Researcher: The target is a bacterial DUF4287 domain-containing protein: MTEQKVQGPASYFPSIEKKYGRPIEEWQAVVRSAPGYGAGAKHMDLVAVLKDEHGMGHGHANAVVAYTLAQDKT

The starting nanobody, numbered sequentially along its chain, is: QLQLVESGGGLVQAGGSMRLSCAASGSITFVASGWHRQAPGKQRELVAAIADRHEYIDDSVKGRFTISRDNTKNTVYLQMNSLKVEDTAVYYCARNVKSGGEYYHYWGQGTQVTVSS

Folding the sequences together gives this model.
Amino acid sequence: MTEQKVQGPASYFPSIEKKYGRPIEEWQAVVRSAPGYGAGAKHMDLVAVLKDEHGMGHGHANAVVAYTLAQDKT
Amino acid sequence: QLQLVESGGGLVQAGGSMRLSCAASGSITFVASGWHRQAPGKQRELVAAIADRHEYIDDSVKGRFTISRDNTKNTVYLQMNSLKVEDTAVYYCARNVKSGGEYYHYWGQGTQVTVSS
């Protein structure tokens, strides 16, 4: 039995770009500029930045944060 | 040990332009830089950010503000054009820096921008 595979965060990117009208890389700039990025901010602290300050839905914000952290291997 | 020096703020007439600068001391690689602003009675908000070659400009200032950097001077800039009274705020530079495998986040002390009608 293969493990149930959760769709990777990049699978959300077309819907994110369509809904918010920006390339993913611009949202990654928001995440990478956030206080504590890579040092003390928890995953959910970064998600809260996108949700609370930028109006992004939870699933979309989670996908951007997860992808950015994986790219930077923090 | 990292020092951020903000400059360029002040009083300006509506429709005018102003450039804010945020210079960092030392030879460092920064991951991302951003400009935030806080108007009286409001929460601090991100206005613009730059990471790698990618820029975020908040919708409220898109087309009027641009962010840029000069790596030879270790400086990030916010160019503000077509200023409006509602742009009046204290503007803060923030920079994320990777040094020795660790990340550090720094804020400037803030500079007042006042736009008069």

Modeller: The structures and binding effects discussed here, however plausible, are computed rather than measured.

Researcher: Quick check on the binder edits H54G and H105Q together: predicted gain, loss, or wash?

Modeller: A predicted loss, so the starting design remains the template, the best so far. In CDR2, Gly54 gives up the histidine's packing against target Glu25. In CDR3, Gln105 stays against target Pro35 and adds hydrogen bonds to the backbone of target Ala34 and Gly36. Elsewhere, binder Tyr103 gains a hydrogen bond to the backbone of target Asp72, but packing on target Trp27, Ala29 and Ser33 is lost. The new bonds may not repay that loss.

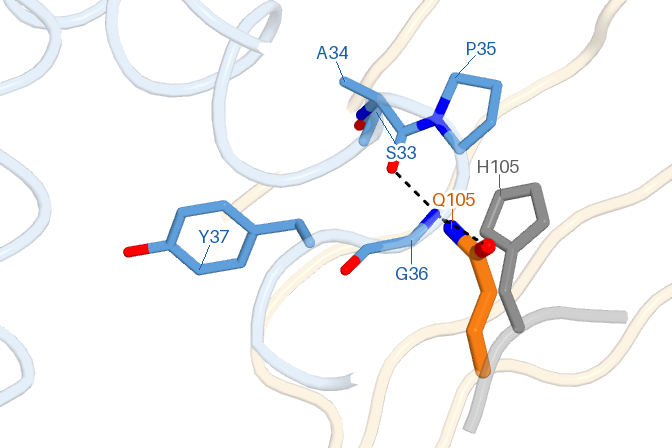
H105Q, with the old side chain in gray, the new one in orange and target Ser33 to Tyr37 in blue. Dashes in these pictures mark polar contacts in a single prediction; the text goes by what most predictions agree on, which may be fewer bonds.

Researcher: Estimate whether D58Y improves, impairs, or maintains binding.

Modeller: It likely impairs binding, by the prediction. Aspartate and tyrosine at this CDR2 position both only graze target Arg22. Removing a negative charge near that arginine may matter, but the contacts don't settle it.

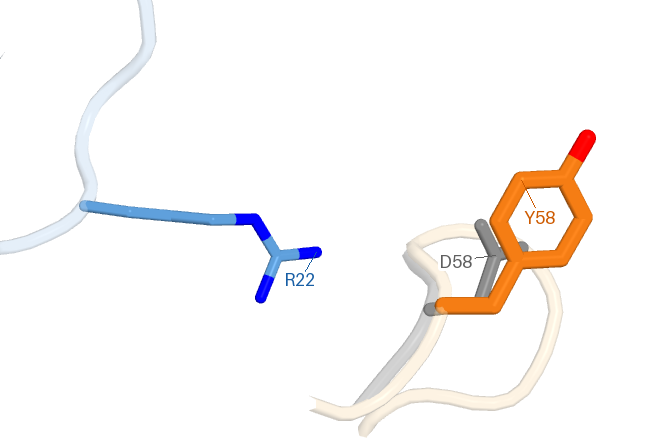
D58Y beside target Arg22.

Researcher: Does the variant with S33T and H105S lose or gain predicted affinity relative to the template?

Modeller: It gains predicted affinity and becomes the template. Binder Thr33 in CDR1 just brushes target Ser33, as the serine did. Ser105 trades the histidine's packing on target Pro35 for a hydrogen bond to the backbone of target Gly36, while binder Ala49 eases off target Ala29. A small hydroxyl plausibly suits the target loop's exposed backbone, though neither edit is tested alone.

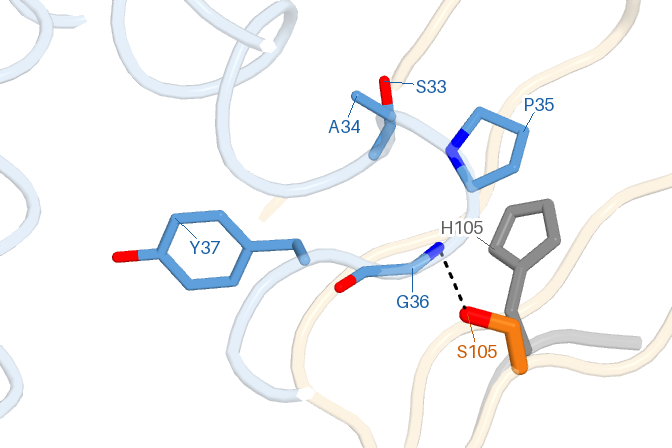
H105S beside target Ala34, Pro35 and Gly36.

Researcher: Can E55K with Y56W be regarded as beneficial for engaging the target?

Modeller: No, this CDR2 pair is predicted to be strongly detrimental. Position 55 reverses its charge but stays at the fringe of target Glu26. Binder Tyr56 lies against target Arg22, Trp27, Val30 and His54, and hydrogen-bonds to that histidine. Trp56 keeps the packing, adds target Glu26 and loses the bond. This trial alone cannot say which edit is costly.

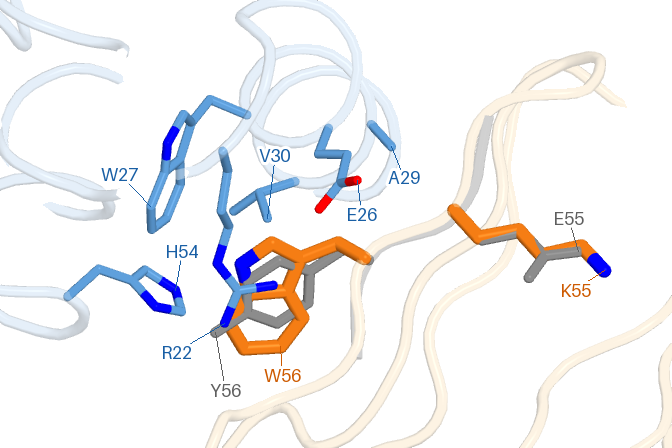
Y56W and E55K with target Arg22, Glu26, Trp27, Val30 and His54.

Researcher: H54K with Y56W: gain, loss, or wash?

Modeller: A large predicted loss. In the template, binder His54 rests on target Glu25 and Tyr56 covers the neighbouring patch. The variant has no reliable placement on the target, so there is no basis for assuming that the lysine pairs with that glutamate.

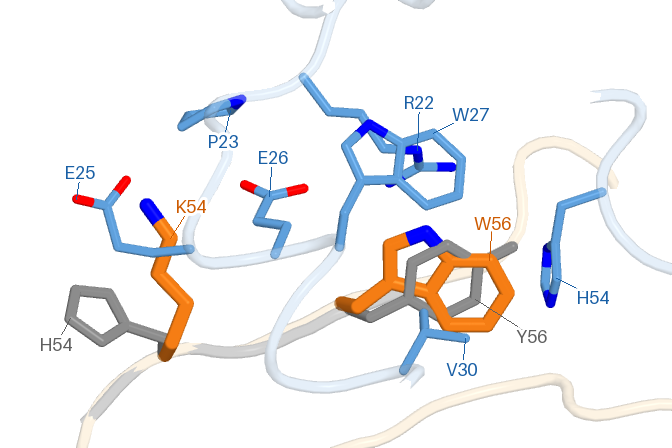
Y56W and H54K overlaid on the template's pose, with target Arg22, Glu25, Trp27, Val30 and His54.

Researcher: Estimate what Y56A with S105T does to binding.

Modeller: It is expected to impair binding severely. Alanine removes the ring that spans target Arg22, Trp27, Val30 and His54, and threonine adds a methyl where binder Ser105 bonds to target Gly36. I suspect the missing ring, but the edits come together and the modelled complex is too uncertain to show new contacts.

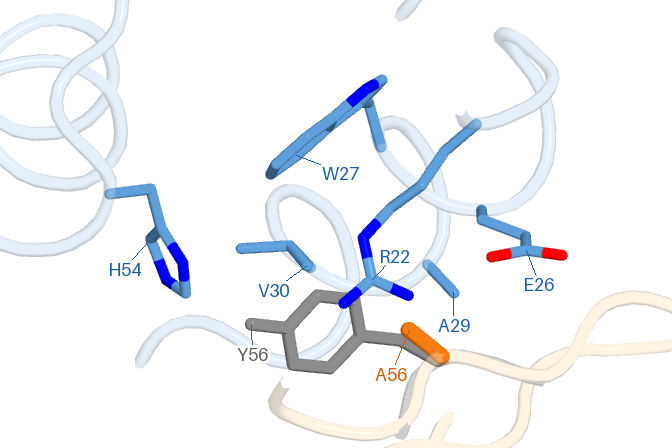
Y56A overlaid on the template's pose, with target Arg22, Trp27, Val30 and His54.

Researcher: Tell me whether Y56Q with I57E loses or gains affinity against the template.

Modeller: It loses a great deal of predicted affinity, and no dependable pose emerges. Glutamine probably cannot replace the broad aromatic face of binder Tyr56. Its CDR2 neighbour Ile57 holds target Arg22 through a backbone hydrogen bond, which doesn't call for a charged side chain.

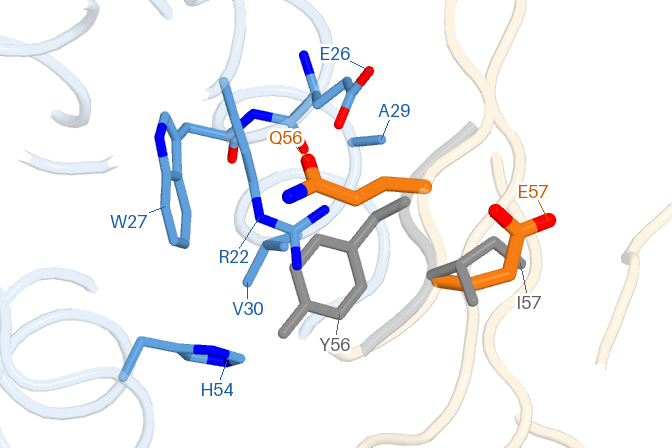
Y56Q and I57E overlaid on the template's pose, with target Arg22, Trp27, Val30 and His54.

Researcher: Can Y56W alone be regarded as beneficial?

Modeller: Yes, it is predicted to be beneficial, and it joins the template. The larger ring keeps target Arg22, Trp27, Val30 and His54 and also reaches Glu26. That wider packing apparently outweighs the lost hydrogen bond to target His54. It also points to E55K and H54K as the costly edits in the earlier tryptophan pairs. Both positions sit near target glutamates, so simple charge matching would mislead here.

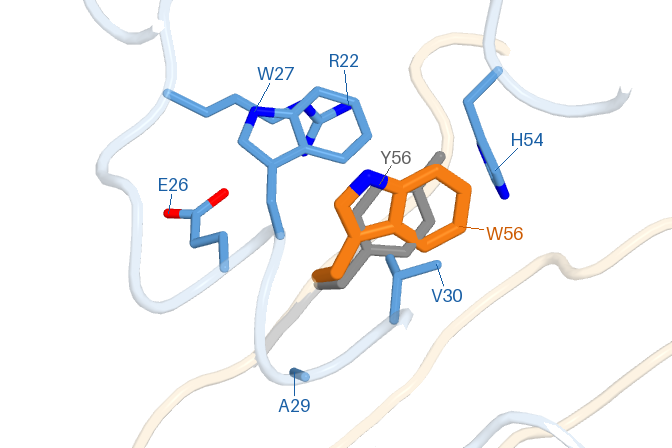
Y56W with target Arg22, Glu26, Trp27, Val30 and His54.

Researcher: Quick check on T33N with A49R: gain, loss, or wash?

Modeller: A large predicted loss. Ala49 in CDR2 only skims target Ala29 and Ser33. Arg49 hydrogen-bonds to the backbone of target Arg32, Ala34, Pro35 and Tyr37 and leans on that tyrosine, while binder Asn33 loses the threonine's light touch on the target. The binder also sits differently, which suggests that arginine doesn't fit the original arrangement. New bonds in a changed pose need not mean a better design.

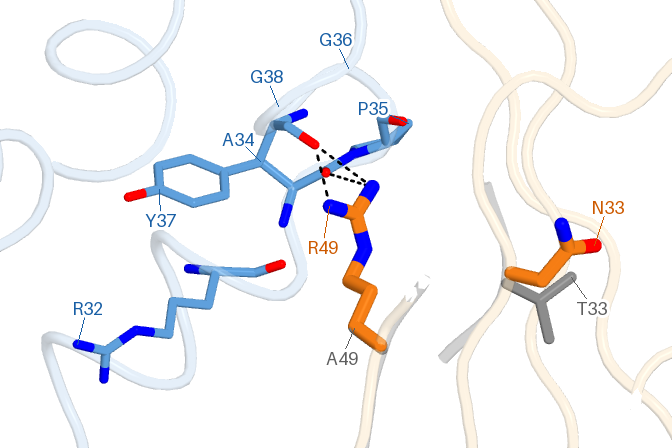
A49R and T33N, with the old binder overlaid on the new pose, near target Arg32, Ala34, Pro35 and Tyr37.

Researcher: Would you estimate that A51I improves, impairs, or maintains binding?

Modeller: It impairs predicted binding severely. Ala51 in CDR2 nestles against Ala29 and Arg32 on the target helix. The variant cannot be placed with confidence, possibly because a branched side chain is too big for a space that suits a methyl.

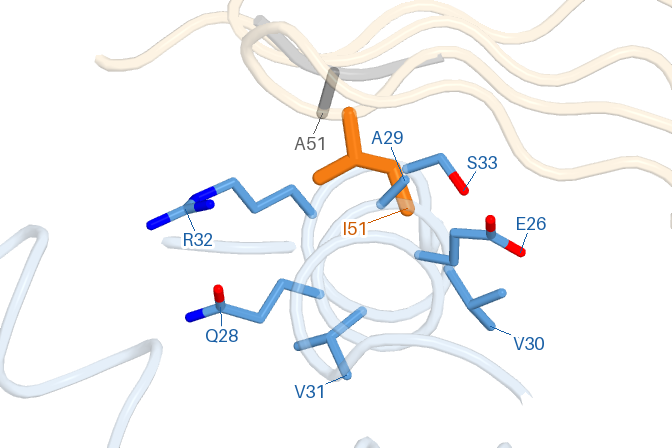
A51I overlaid on the template's pose, with target Ala29 and Arg32.

Researcher: Does the variant with G34A and N96M lose or gain affinity?

Modeller: Its predicted affinity falls steeply, and its pose is uncertain. Asn96 in CDR3 hydrogen-bonds to the backbone of target Arg32, Ser33 and Ala34, which methionine's side chain cannot reproduce. In CDR1, G34A adds a methyl near target Ser33. Lost bonds, crowding or both could be responsible.

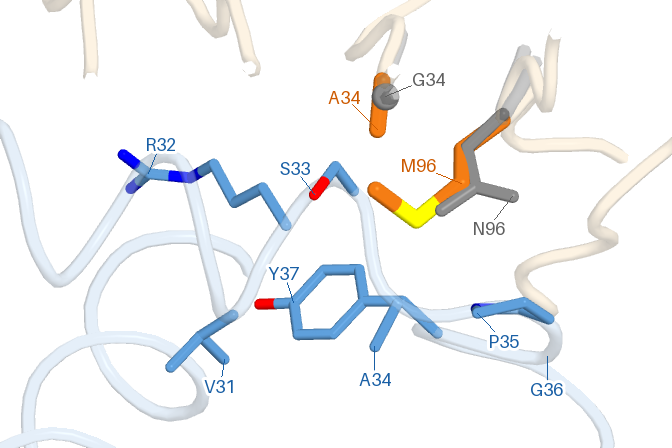
N96M and G34A overlaid on the template's pose, with target Arg32, Ser33 and Ala34.

Researcher: Is T33N with H54Y beneficial for engaging the target?

Modeller: No, it is computed to be strongly detrimental. Binder Asn33 still brushes target Ser33, and Tyr54 rests on target Glu25 as the histidine did. Binder Ser105 loses the packing on target Pro35 that it has in the current template, but that hardly explains so large a drop.

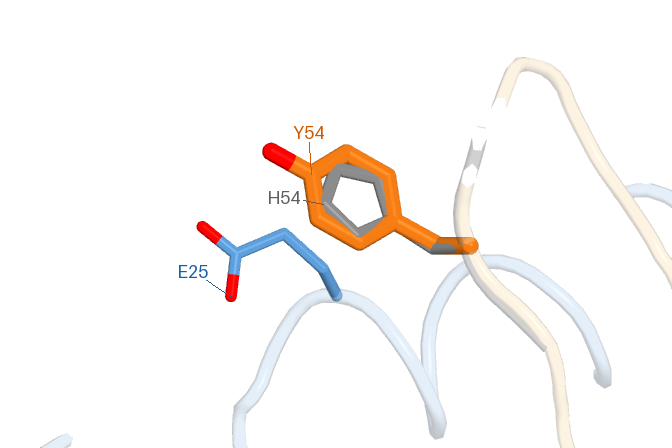
H54Y beside target Glu25.

Researcher: S105D on its own: gain, loss, or wash?

Modeller: A large predicted loss, with no trustworthy pose. Binder Ser105 lies against target Pro35 and bonds to the backbone of Gly36. Aspartate's side chain normally cannot donate a hydrogen bond, and its charge may be unwelcome near the loop's carbonyl oxygens.

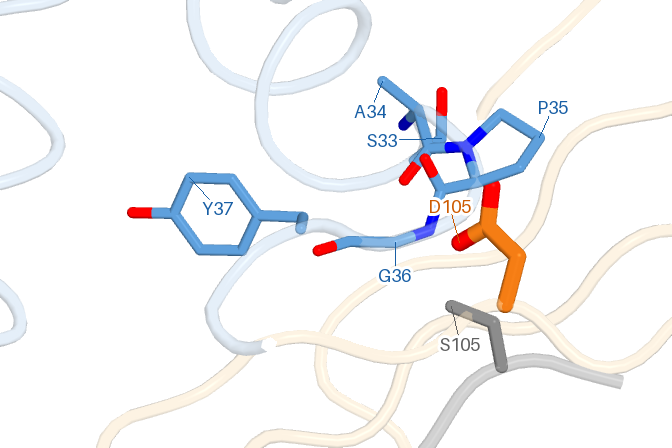
S105D overlaid on the template's pose, with target Pro35 and Gly36.

Researcher: Estimate the effect of V31E with A49Q on binding.

Modeller: Severe impairment is expected. Binder Val31 in CDR1 lightly touches target Arg32, as binder Ala49 does target Ala29 and Ser33. The variant's placement is unresolved, so no salt bridge from Glu31 can be claimed. Glutamine may be too long for position 49, though either edit could be at fault.

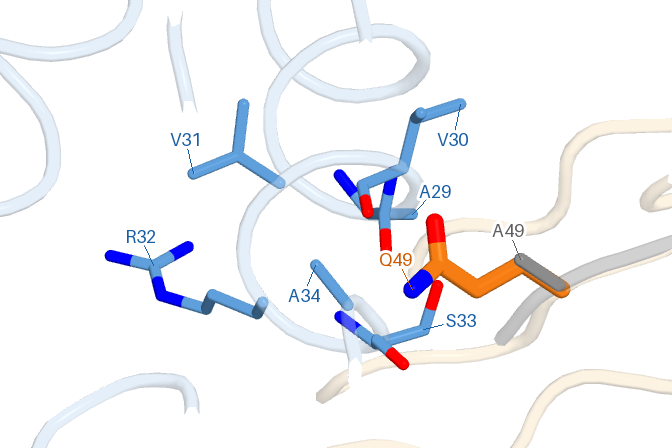
A49Q overlaid on the template's pose, with target Ala29, Val30 and Ser33.

Researcher: Tell me whether I28G with H54G loses or gains affinity relative to the template.

Modeller: It gains predicted affinity, and both edits enter the template. Position 28 in CDR1 makes no lasting target contact before or after. Gly54 only grazes target Glu25 and Ala29, where histidine packed against Glu25, and binder Ala51 loses its packing on target Arg32. These contacts don't explain the gain. Glycine may let the loops settle differently, but H54G also appears in the losing pair with H105Q, so it cannot take the credit alone.

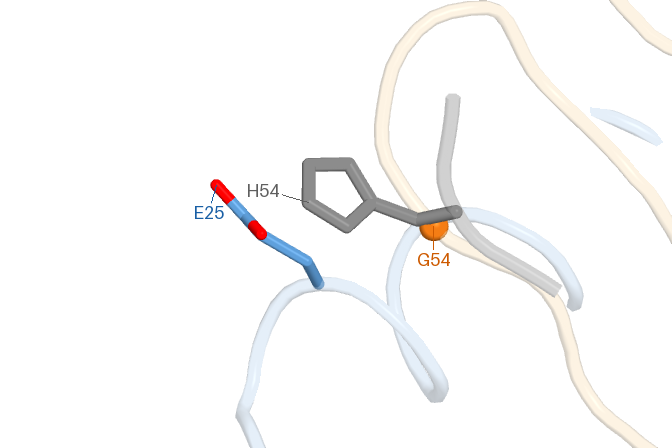
H54G beside target Glu25.

Researcher: Can A49L with G54Y be regarded as beneficial?

Modeller: No, it is predicted to be strongly detrimental. In the template, binder Ala49 sits against target Ala29, and Gly54 lies near target Glu25 and Ala29. Both edits add bulk facing that helix and may crowd it, but there is no reliable pose to confirm this.

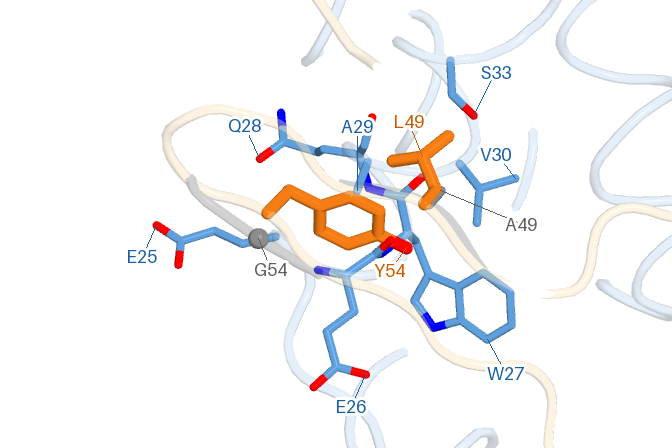
G54Y and A49L overlaid on the template's pose, with target Glu25, Ala29 and Ser33.

Researcher: Which design ranks best overall?

Modeller: The one carrying I28G, S33T, H54G, Y56W and H105S. It has a confidently modelled interface and is predicted to bind far better than the start: QLQLVESGGGLVQAGGSMRLSCAASGSGTFVATGWHRQAPGKQRELVAAIADRGEWIDDSVKGRFTISRDNTKNTVYLQMNSLKVEDTAVYYCARNVKSGGEYYSYWGQGTQVTVSS

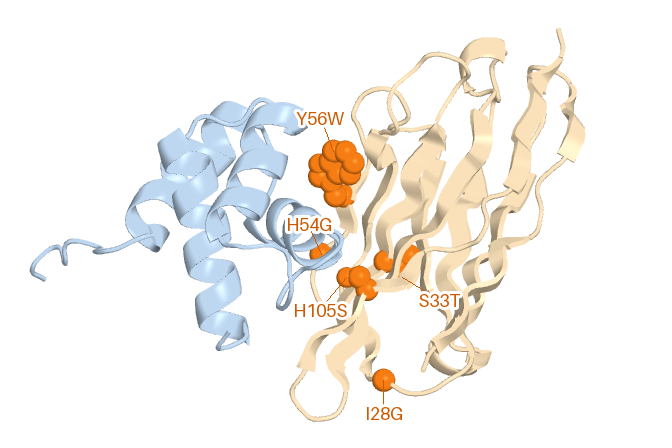
The final complex, with the target pale blue, the binder pale orange and side chains that differ from the start as orange spheres.

Researcher: What does this target want from a binder?

Modeller: The predictions favor a large aromatic at binder position 56, tryptophan over tyrosine, against target Arg22, Glu26, Trp27, Val30 and His54. Along the target backbone from Arg32 to Gly36, they favor compact, neutral hydrogen-bonding side chains, as in binder Asn96 and Ser105. Against target Ala29, they favor alanine at binder positions 49 and 51. The evidence for positions 49 and 96 comes only from paired edits.

The modelled interface also rests on binder Leu46 against target Val30, Tyr103 against target Tyr37 and Gly38, and Trp107 against target Pro35. Target Arg22 makes a backbone hydrogen bond with binder Ile57 and a salt bridge with binder Asp59.

In the binder, the predictions argue against aspartate at 105, isoleucine at 51, tyrosine at 58, and lysine at 54 or 55 alongside Trp56. Every variant that enlarges position 49 or removes the ring at 56 also fares far worse.